# Side-chain changes in an antibody Fv modelled against a mycobacterial DUF4189 protein

The target was a DUF4189 domain-containing protein from Mycobacterium branderi, possibly a single domain of it. The site studied comprised one face of a helix and the neighbouring strands and loops.

Target sequence: MVVAKAVAVGPVAHADGTYGAIYARPGGPNWAISLGQPTPAKAEDRAMVSCNHIACDKKLAFTDCGALAQRGFDYYAASGPTQPAAESAALAGLPDSSIATSGCNGSSPREENFRS

Starting antibody Fv: VH: DVQLQESGPSLVKPSQTLSLTCSVTGDSITSDFWSWIRKFPGNRLEYMGYVNFRGGTNYNPSLKSRISITRDTSKNQYYLDLNSVTTEDTATYYCANIKGYYWGQGTLVTVSA VL: DIVLTQSPATLSVTPGNSVSLSCRASQSIERSVHWYQQKSHESPRLLIKAATERMSGIPSRFSGSGSGTDFTLSINSVETEDFGMYFCQQYNDNQLTFGGGTKLEIK

Folding the sequences together gives this model.
Amino acid sequence: MVVAKAVAVGPVAHADGTYGAIYARPGGPNWAISLGQPTPAKAEDRAMVSCNHIACDKKLAFTDCGALAQRGFDYYAASGPTQPAAESAALAGLPDSSIATSGCNGSSPREENFRS
Amino acid sequence: DVQLQESGPSLVKPSQTLSLTCSVTGDSITSDFWSWIRKFPGNRLEYMGYVNFRGGTNYNPSLKSRISITRDTSKNQYYLDLNSVTTEDTATYYCANIKGYYWGQGTLVTVSA
Amino acid sequence: DIVLTQSPATLSVTPGNSVSLSCRASQSIERSVHWYQQKSHESPRLLIKAATERMSGIPSRFSGSGSGTDFTLSINSVETEDFGMYFCQQYNDNQLTFGGGTKLEIK
Repeated sequence: MVVAKAVAVGPVAHADGTYGAIYARPGGPNWAISLGQPTPAKAEDRAMVSCNHIACDKKLAFTDCGALAQRGFDYYAASGPTQPAAESAALAGLPDSSIATSGCNGSSPREENFRS
Repeated sequence: DVQLQESGPSLVKPSQTLSLTCSVTGDSITSDFWSWIRKFPGNRLEYMGYVNFRGGTNYNPSLKSRISITRDTSKNQYYLDLNSVTTEDTATYYCANIKGYYWGQGTLVTVSA
Repeated sequence: DIVLTQSPATLSVTPGNSVSLSCRASQSIERSVHWYQQKSHESPRLLIKAATERMSGIPSRFSGSGSGTDFTLSINSVETEDFGMYFCQQYNDNQLTFGGGTKLEIK
């Protein structure tokens, strides 16, 4: 079974590893981050599945770095060009919070959630 | 801009199946959970059930023997089938995402002989 | 299932006055409650999510409070456009339920 399908090496403009998403459950403990995904849709799918609750909603879609601040079951997410910048922006958006998760795209796909 | 639109018959006879379609634009139905809700005369809301982003379903136990929610990802639509209807199923039917951010306009379905 | 009891069933108010609407859950649901407004011939509109978070575009006169089993929607200085039905809805588990509603009407 061979096909030299005439898929020339198209532009290597596929953005493998550049898309991330953060989901969180309003008023509850669930959250997830997905990093390094090839498309925005895949990043969102992985984060939604990993958040694991029907009420989880998208807090952030991002291409550089993202962070989720948490204060009890209140959440705020922000992006930034570096992980510290994203974290600072997330904390600024939710006074008296702490960082639940953060990370940057540009590597192999990975995810983390509230159970970690 | 996510928009939902219900369609289907406005009159159904008792013992028949009520079938409705929700057409979703502005987002893929594979990116959220999608639900059916109905409002009875007298302003009572009932959550009927949902289909998740992978096609799995969850139904209100009071409807479980009669309800089916399905989807067609190529048309970006999901569907309600309610079997063996009676006049007590007369209601305005809404499609909505499970989070309640987006609702269709609603469609009145009357069950009458 | 989780039963939500809303009271009062009808609340008559003169525009300009403030009101509070109650939603009580049959068991603790933390803050897993939404508040909806439904005016005549319209679809429900999400006002407050997670008991306290006002949705974008909702006037600041609406606020939500509560946790556990007792939840309150407050409307400060009711306007004529606010009359209609108000529902709470829980999402603590997969069997989502609505309260019976409170009708807010002109006195």

Residues are numbered sequentially along each chain, without an antibody numbering scheme. On the target, the helix supplied Ala41, Lys42, Glu44, Asp45, Arg46 and Met48, and the strands supplied Tyr23, Arg25, Asp57, Lys59 and Asp74. Loops contributed Pro26, Gly27, Phe73 and the stretch from His53 to Cys56.

Each round made changes to the best design so far, called the parent. All structures and outcomes described here were predicted by a model, and none was measured experimentally.

## Round 1: heavy-chain S31Q + light-chain L96F

Combining heavy-chain S31Q in CDR-H1 with light-chain L96F in CDR-L3 made predicted binding much weaker. Heavy-chain Ser31 had no persistent target contact, whereas light-chain Leu96 lay against target Ile54. The variant could not be placed reliably. A rigid phenyl ring may have crowded Ile54, but the two changes were not separated, and both were discarded.

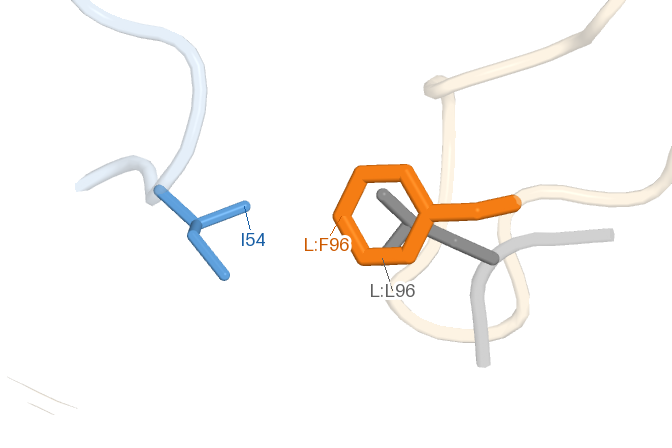
Light-chain L96F beside target Ile54, with the old side chain in gray, the new one in orange and the target in blue. Only one of the repeated predictions is pictured each time, with dashes for its possible hydrogen bonds; the text counts only contacts that most of the models share.

## Round 2: heavy-chain F33Y + light-chain Y91L

Heavy-chain F33Y + light-chain Y91L outperformed the starting design in silico and became the parent. In CDR-H1, tyrosine kept phenylalanine's contacts with target Met48 and Ile54. In CDR-L3, leucine gave up tyrosine's hydrogen bond to the backbone of target Pro26 but stayed against Ala55. That hydrogen bond was apparently dispensable, although the gain could not be assigned to either change alone.

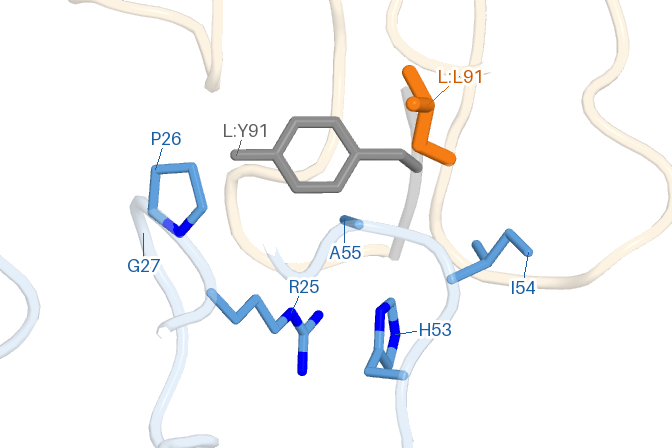
Light-chain Y91L among target Arg25, Pro26, Gly27, His53, Ile54 and Ala55.

## Round 3: light-chain L91T

With light-chain L91T, the design underperformed the parent in silico by a wide margin. Leucine had covered the methyl group of target Ala55, and the variant yielded no dependable complex. Threonine is shorter, more polar and branched near the backbone, so it probably filled this space poorly. Leucine was retained.

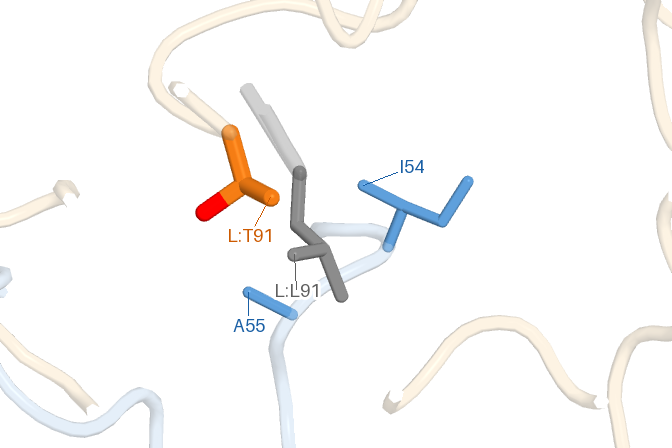
Light-chain L91T with target Ile54 and Ala55.

## Round 4: heavy-chain F53N

Predicted binding was essentially unchanged by heavy-chain F53N. The CDR-H2 phenylalanine had rested on Glu44, Asp45 and Met48 of the target helix, while asparagine formed a hydrogen bond to Asp45. On this partly charged surface, a polar contact seemed able to replace aromatic packing. The parent kept phenylalanine.

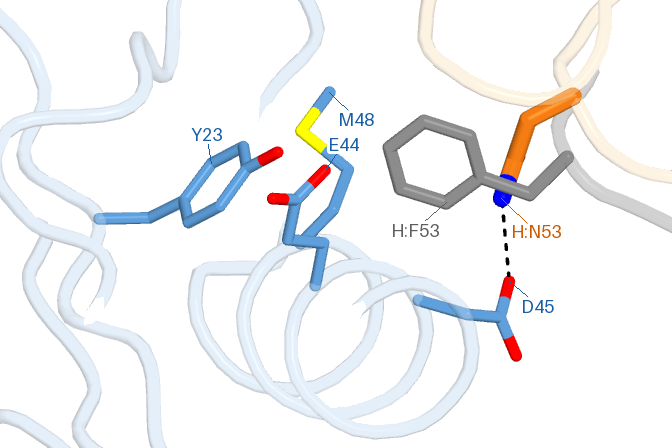
Heavy-chain F53N near target Tyr23, Glu44, Asp45 and Met48.

## Round 5: light-chain I29E

Light-chain I29E gave far weaker predicted binding and was dropped. The CDR-L1 isoleucine had only grazed target Arg25, yet its replacement left the binding orientation uncertain. So slight a contact did not explain the loss. This position often faces inward to support the loop, where a charge could be disruptive.

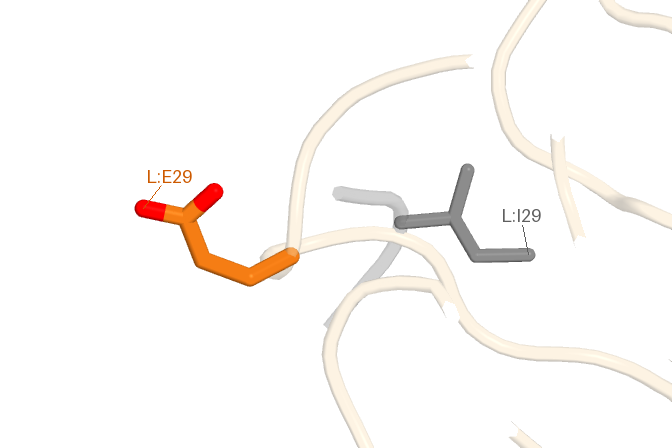
Light-chain I29E laid onto the parent's pose, with no target residue near enough to draw.

## Round 6: light-chain Q95S

Light-chain Q95S gave stronger predicted binding and was carried forward. Neither glutamine nor serine at this CDR-L3 position touched the target consistently, and elsewhere heavy-chain Arg54 lost its packing against target Asp45. The contacts did not account for the gain, although a smaller side chain may have eased the loop's conformation.

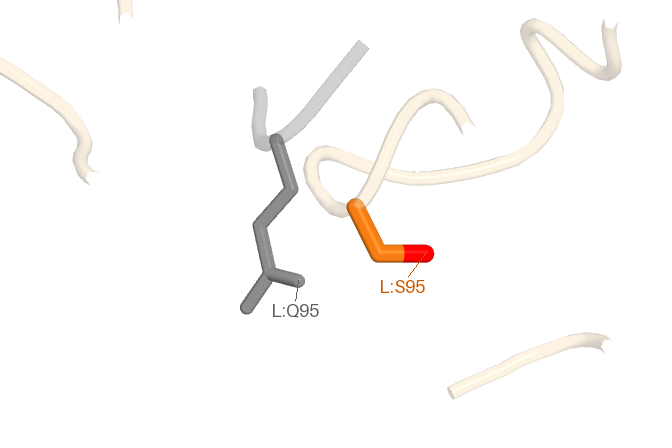
Light-chain Q95S, with no target residue within drawing distance.

## Round 7: light-chain S32D

The light-chain S32D variant greatly outperformed the parent in silico and replaced it. The CDR-L1 serine had hydrogen-bonded to target Arg25. Aspartate formed a salt bridge with that arginine and also met target Ala55, and the charge pairing was the likeliest source of the gain.

Other contacts shifted too. Heavy-chain Lys99 stopped packing against target Asp57, settled against Ala55 and gained a hydrogen bond to the Ile54 backbone. Heavy-chain Phe53 exchanged target Val49 for Glu44, and light-chain Asn92 lost its hydrogen bond to target Arg25.

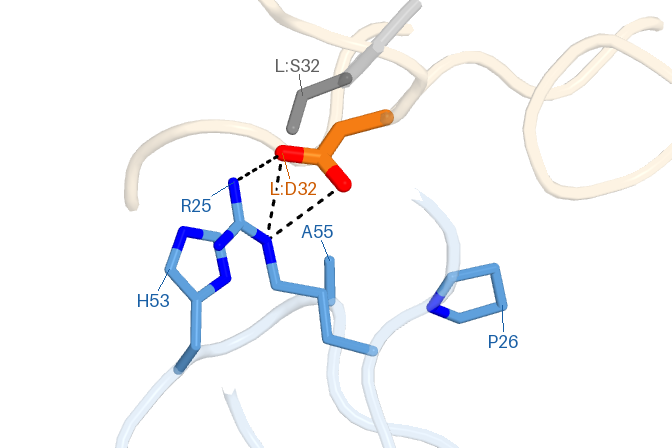
Light-chain S32D with target Arg25, Pro26, His53 and Ala55.

## Round 8: heavy-chain S31N + light-chain D93F

Predicted binding became much weaker with heavy-chain S31N + light-chain D93F, and neither was kept. Heavy-chain Ser31 had by now come to rest on target Ala41, whereas asparagine only brushed Ala41 and Glu44. Light-chain Asp93 had marginal contact with target Ile54, and phenylalanine found no lasting partner.

Nearby, light-chain Asn92 lost its backbone hydrogen bond to target His53, and light-chain Leu96 left target Ile54. These losses suggested a disturbed CDR-L3, without establishing which change was responsible.

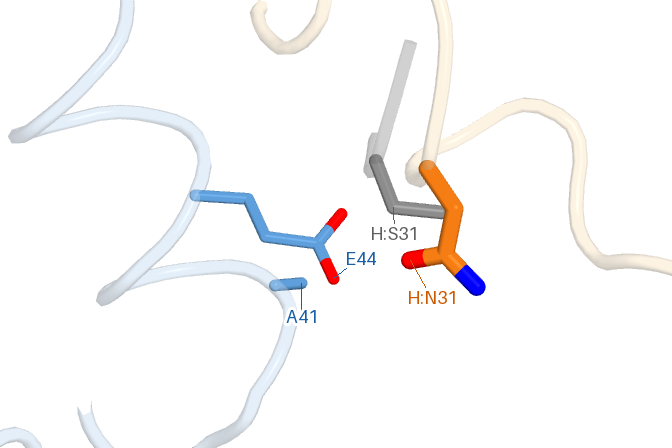
Heavy-chain S31N beside target Ala41 and Glu44.

## Round 9: light-chain L91I

Light-chain L91I underperformed in silico, so leucine remained. Both isomers contacted target Ala55, but in the variant heavy-chain Lys99 moved its packing from target Ala55 to Asp57. Isoleucine, like threonine, branches at the beta carbon, which suggested that shape mattered here as well as hydrophobicity.

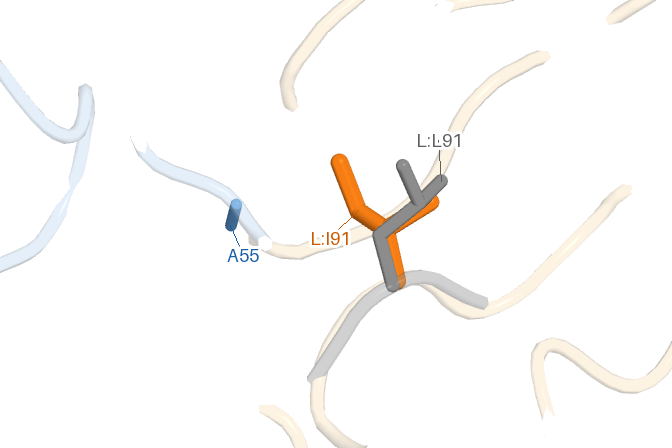
Light-chain L91I next to target Ala55.

## Round 10: light-chain L91I + N92I

Together, light-chain L91I + N92I produced far weaker predicted binding, and the parent stood. Light-chain Leu91 had contacted target Ala55 while its neighbour Asn92 made a backbone hydrogen bond to target His53. The variant had no trustworthy binding geometry. Because L91I alone had cost less, N92I probably added to the damage, perhaps by constraining the loop with another beta-branched residue.

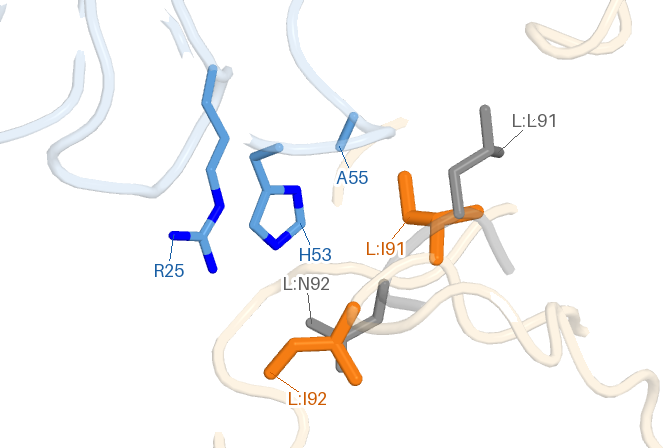
Light-chain L91I + N92I with target Arg25, His53 and Ala55.

## Round 11: light-chain D32Q

After light-chain D32Q, predicted binding was markedly weaker, and aspartate was retained. Glutamine still lay against target Arg25 and hydrogen-bonded to the Pro26 backbone, but the salt bridge and the Ala55 contact were gone. Heavy-chain Lys99 also lost its bond to the backbone of target Ile54. A neutral amide appeared to be a poor substitute for the carboxylate.

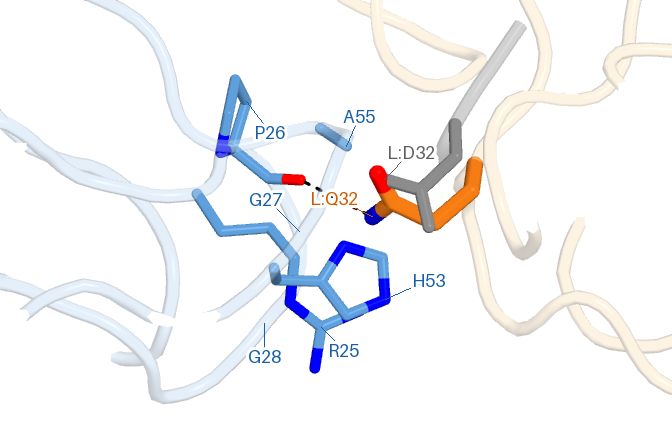
Light-chain D32Q among target Arg25, Pro26, Gly27, Gly28, His53 and Ala55.

## Round 12: heavy-chain Y33A

The heavy-chain Y33A variant underperformed in silico and was set aside. Tyrosine had spanned target Met48 and Ile54, and alanine maintained contact with neither. The hydrogen bond from heavy-chain Lys99 to the target Ile54 backbone disappeared as well. Removing the ring presumably left this hydrophobic patch less well covered.

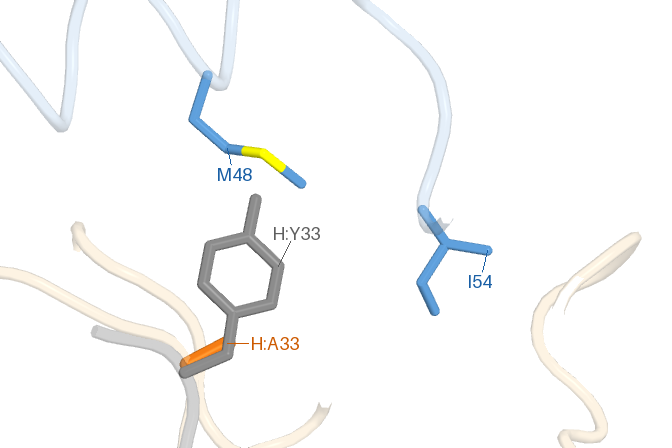
Heavy-chain Y33A with target Met48 and Ile54.

## Round 13: light-chain D32E

Light-chain D32E made predicted binding far weaker and was not adopted. Aspartate had engaged target Arg25 and Ala55, but with glutamate no reliable arrangement emerged. Since the charge was preserved, the extra methylene probably put the carboxylate out of position or crowded its neighbours.

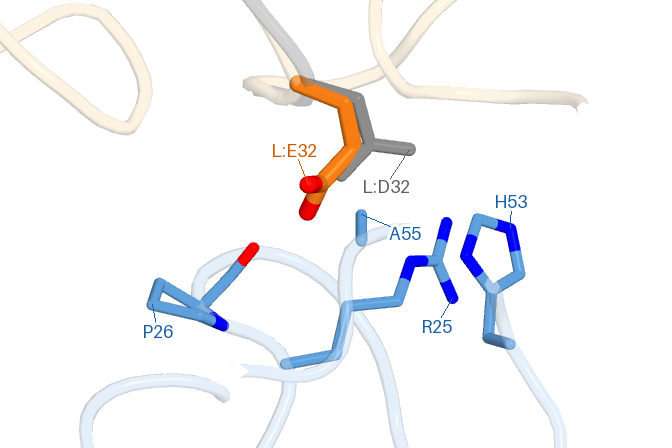
Light-chain D32E laid onto the parent's pose, beside target Arg25, Pro26, His53 and Ala55.

## Round 14: heavy-chain R54W + light-chain D32R

The pair heavy-chain R54W + light-chain D32R underperformed severely in silico and was discarded. In CDR-H2, Arg54 had formed a salt bridge with target Asp45, despite lying near the positive target residues Lys42 and Arg46. Tryptophan could not keep that bridge, and D32R put a positive charge at the position that had paired with target Arg25. The complex could not be modelled with confidence. Earlier rounds made D32R a plausible cause, but the effect of R54W remained unknown.

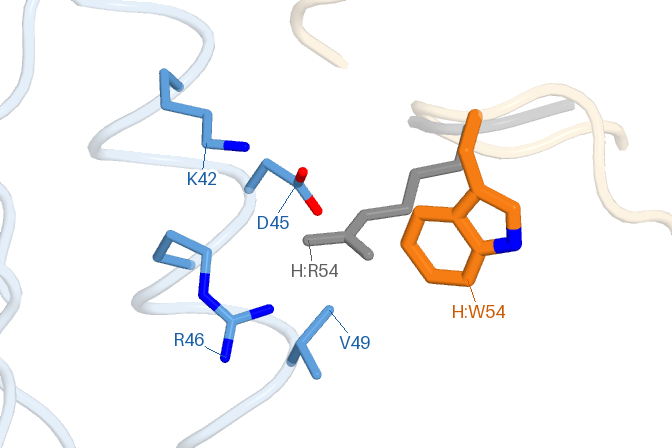
Heavy-chain R54W laid onto the parent's pose, near target Lys42, Asp45, Arg46 and Val49.

## Round 15: heavy-chain Y50L

Heavy-chain Y50L led to much weaker predicted binding, so tyrosine stayed. The CDR-H2 ring had pressed against target Ile54, which leucine scarcely reached, and heavy-chain Lys99 lost contact with target Ala55. The position seemed to need the reach or flat face of the ring.

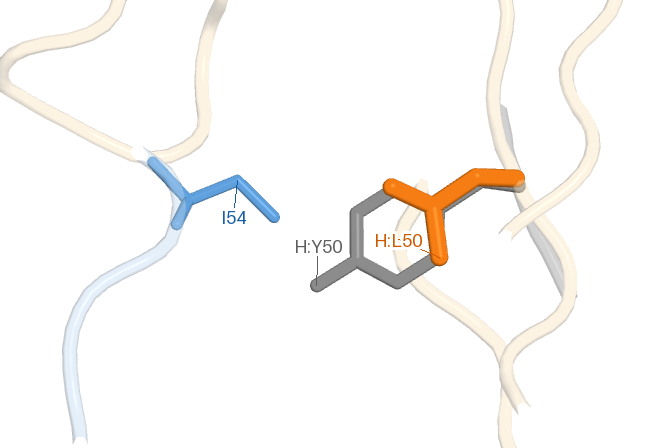
Heavy-chain Y50L beside target Ile54.

## Round 16: heavy-chain Y33W + K99V

With heavy-chain Y33W + K99V, the design greatly underperformed in silico, and the parent was kept. Tryptophan preserved the contacts with target Met48 and Ile54. In CDR-H3, lysine had hydrogen-bonded to the backbone of target Ile54 and Cys56 and lain against Ala55, whereas valine merely skimmed Asp57. Heavy-chain Tyr101 also lost its hydrogen bond to target Asp57, and light-chain Asp32 its contact with target Ala55. Removal of lysine's long, hydrogen-bonding side chain was a plausible explanation, but neither change was tested alone.

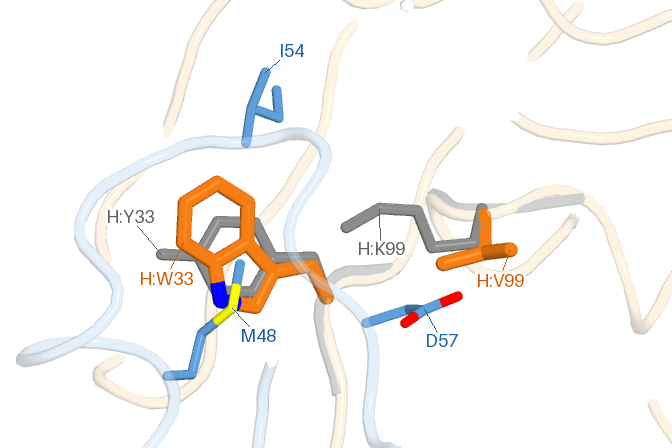
Heavy-chain Y33W + K99V with target Met48, Ile54 and Asp57, the parent laid onto the variant's pose.

## The resulting design and what the predictions favored

The best design came from round 7 and carried heavy-chain F33Y with light-chain S32D + Y91L + Q95S. Its predicted binding was far stronger than that of the starting Fv, and its interface was modelled with confidence.

Final sequence: VH: DVQLQESGPSLVKPSQTLSLTCSVTGDSITSDYWSWIRKFPGNRLEYMGYVNFRGGTNYNPSLKSRISITRDTSKNQYYLDLNSVTTEDTATYYCANIKGYYWGQGTLVTVSA VL: DIVLTQSPATLSVTPGNSVSLSCRASQSIERDVHWYQQKSHESPRLLIKAATERMSGIPSRFSGSGSGTDFTLSINSVETEDFGMYFCQQLNDNSLTFGGGTKLEIK

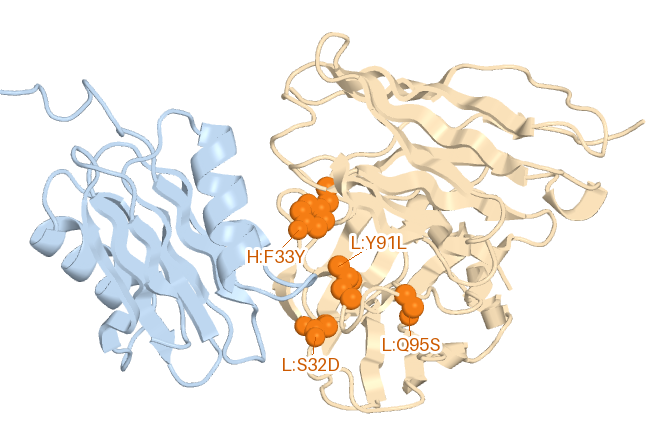
The final complex, with the target in pale blue, the binder in pale orange and side chains that differ from the start as orange spheres.

The predictions most clearly favored a short acidic side chain at light-chain position 32, facing target Arg25. Serine, glutamine and glutamate all fared far worse than aspartate. Other modelled salt bridges, never tested individually, joined light-chain Glu30, Arg31 and Lys49 to target Arg25, Asp74 and Asp57 respectively, and heavy-chain Arg54 to target Asp45.

Over the nonpolar patch of target Met48, Ile54 and Ala55, the predictions favored aromatic rings at heavy-chain positions 33 and 50 and leucine at light-chain position 91. Evidence from paired changes, and thus less certain, supported keeping light-chain Leu96 against target Ile54, light-chain Asn92 beside target His53, and heavy-chain Lys99 as a donor to the target loop's backbone. Heavy-chain position 53 accepted phenylalanine or asparagine, and light-chain position 95 did better with serine despite having no steady target contact.

The predictions disfavored shrinking the aromatic residues around target Ile54, placing beta-branched residues at light-chain position 91, introducing glutamate at light-chain position 29, and altering either the charge or the length of light-chain Asp32.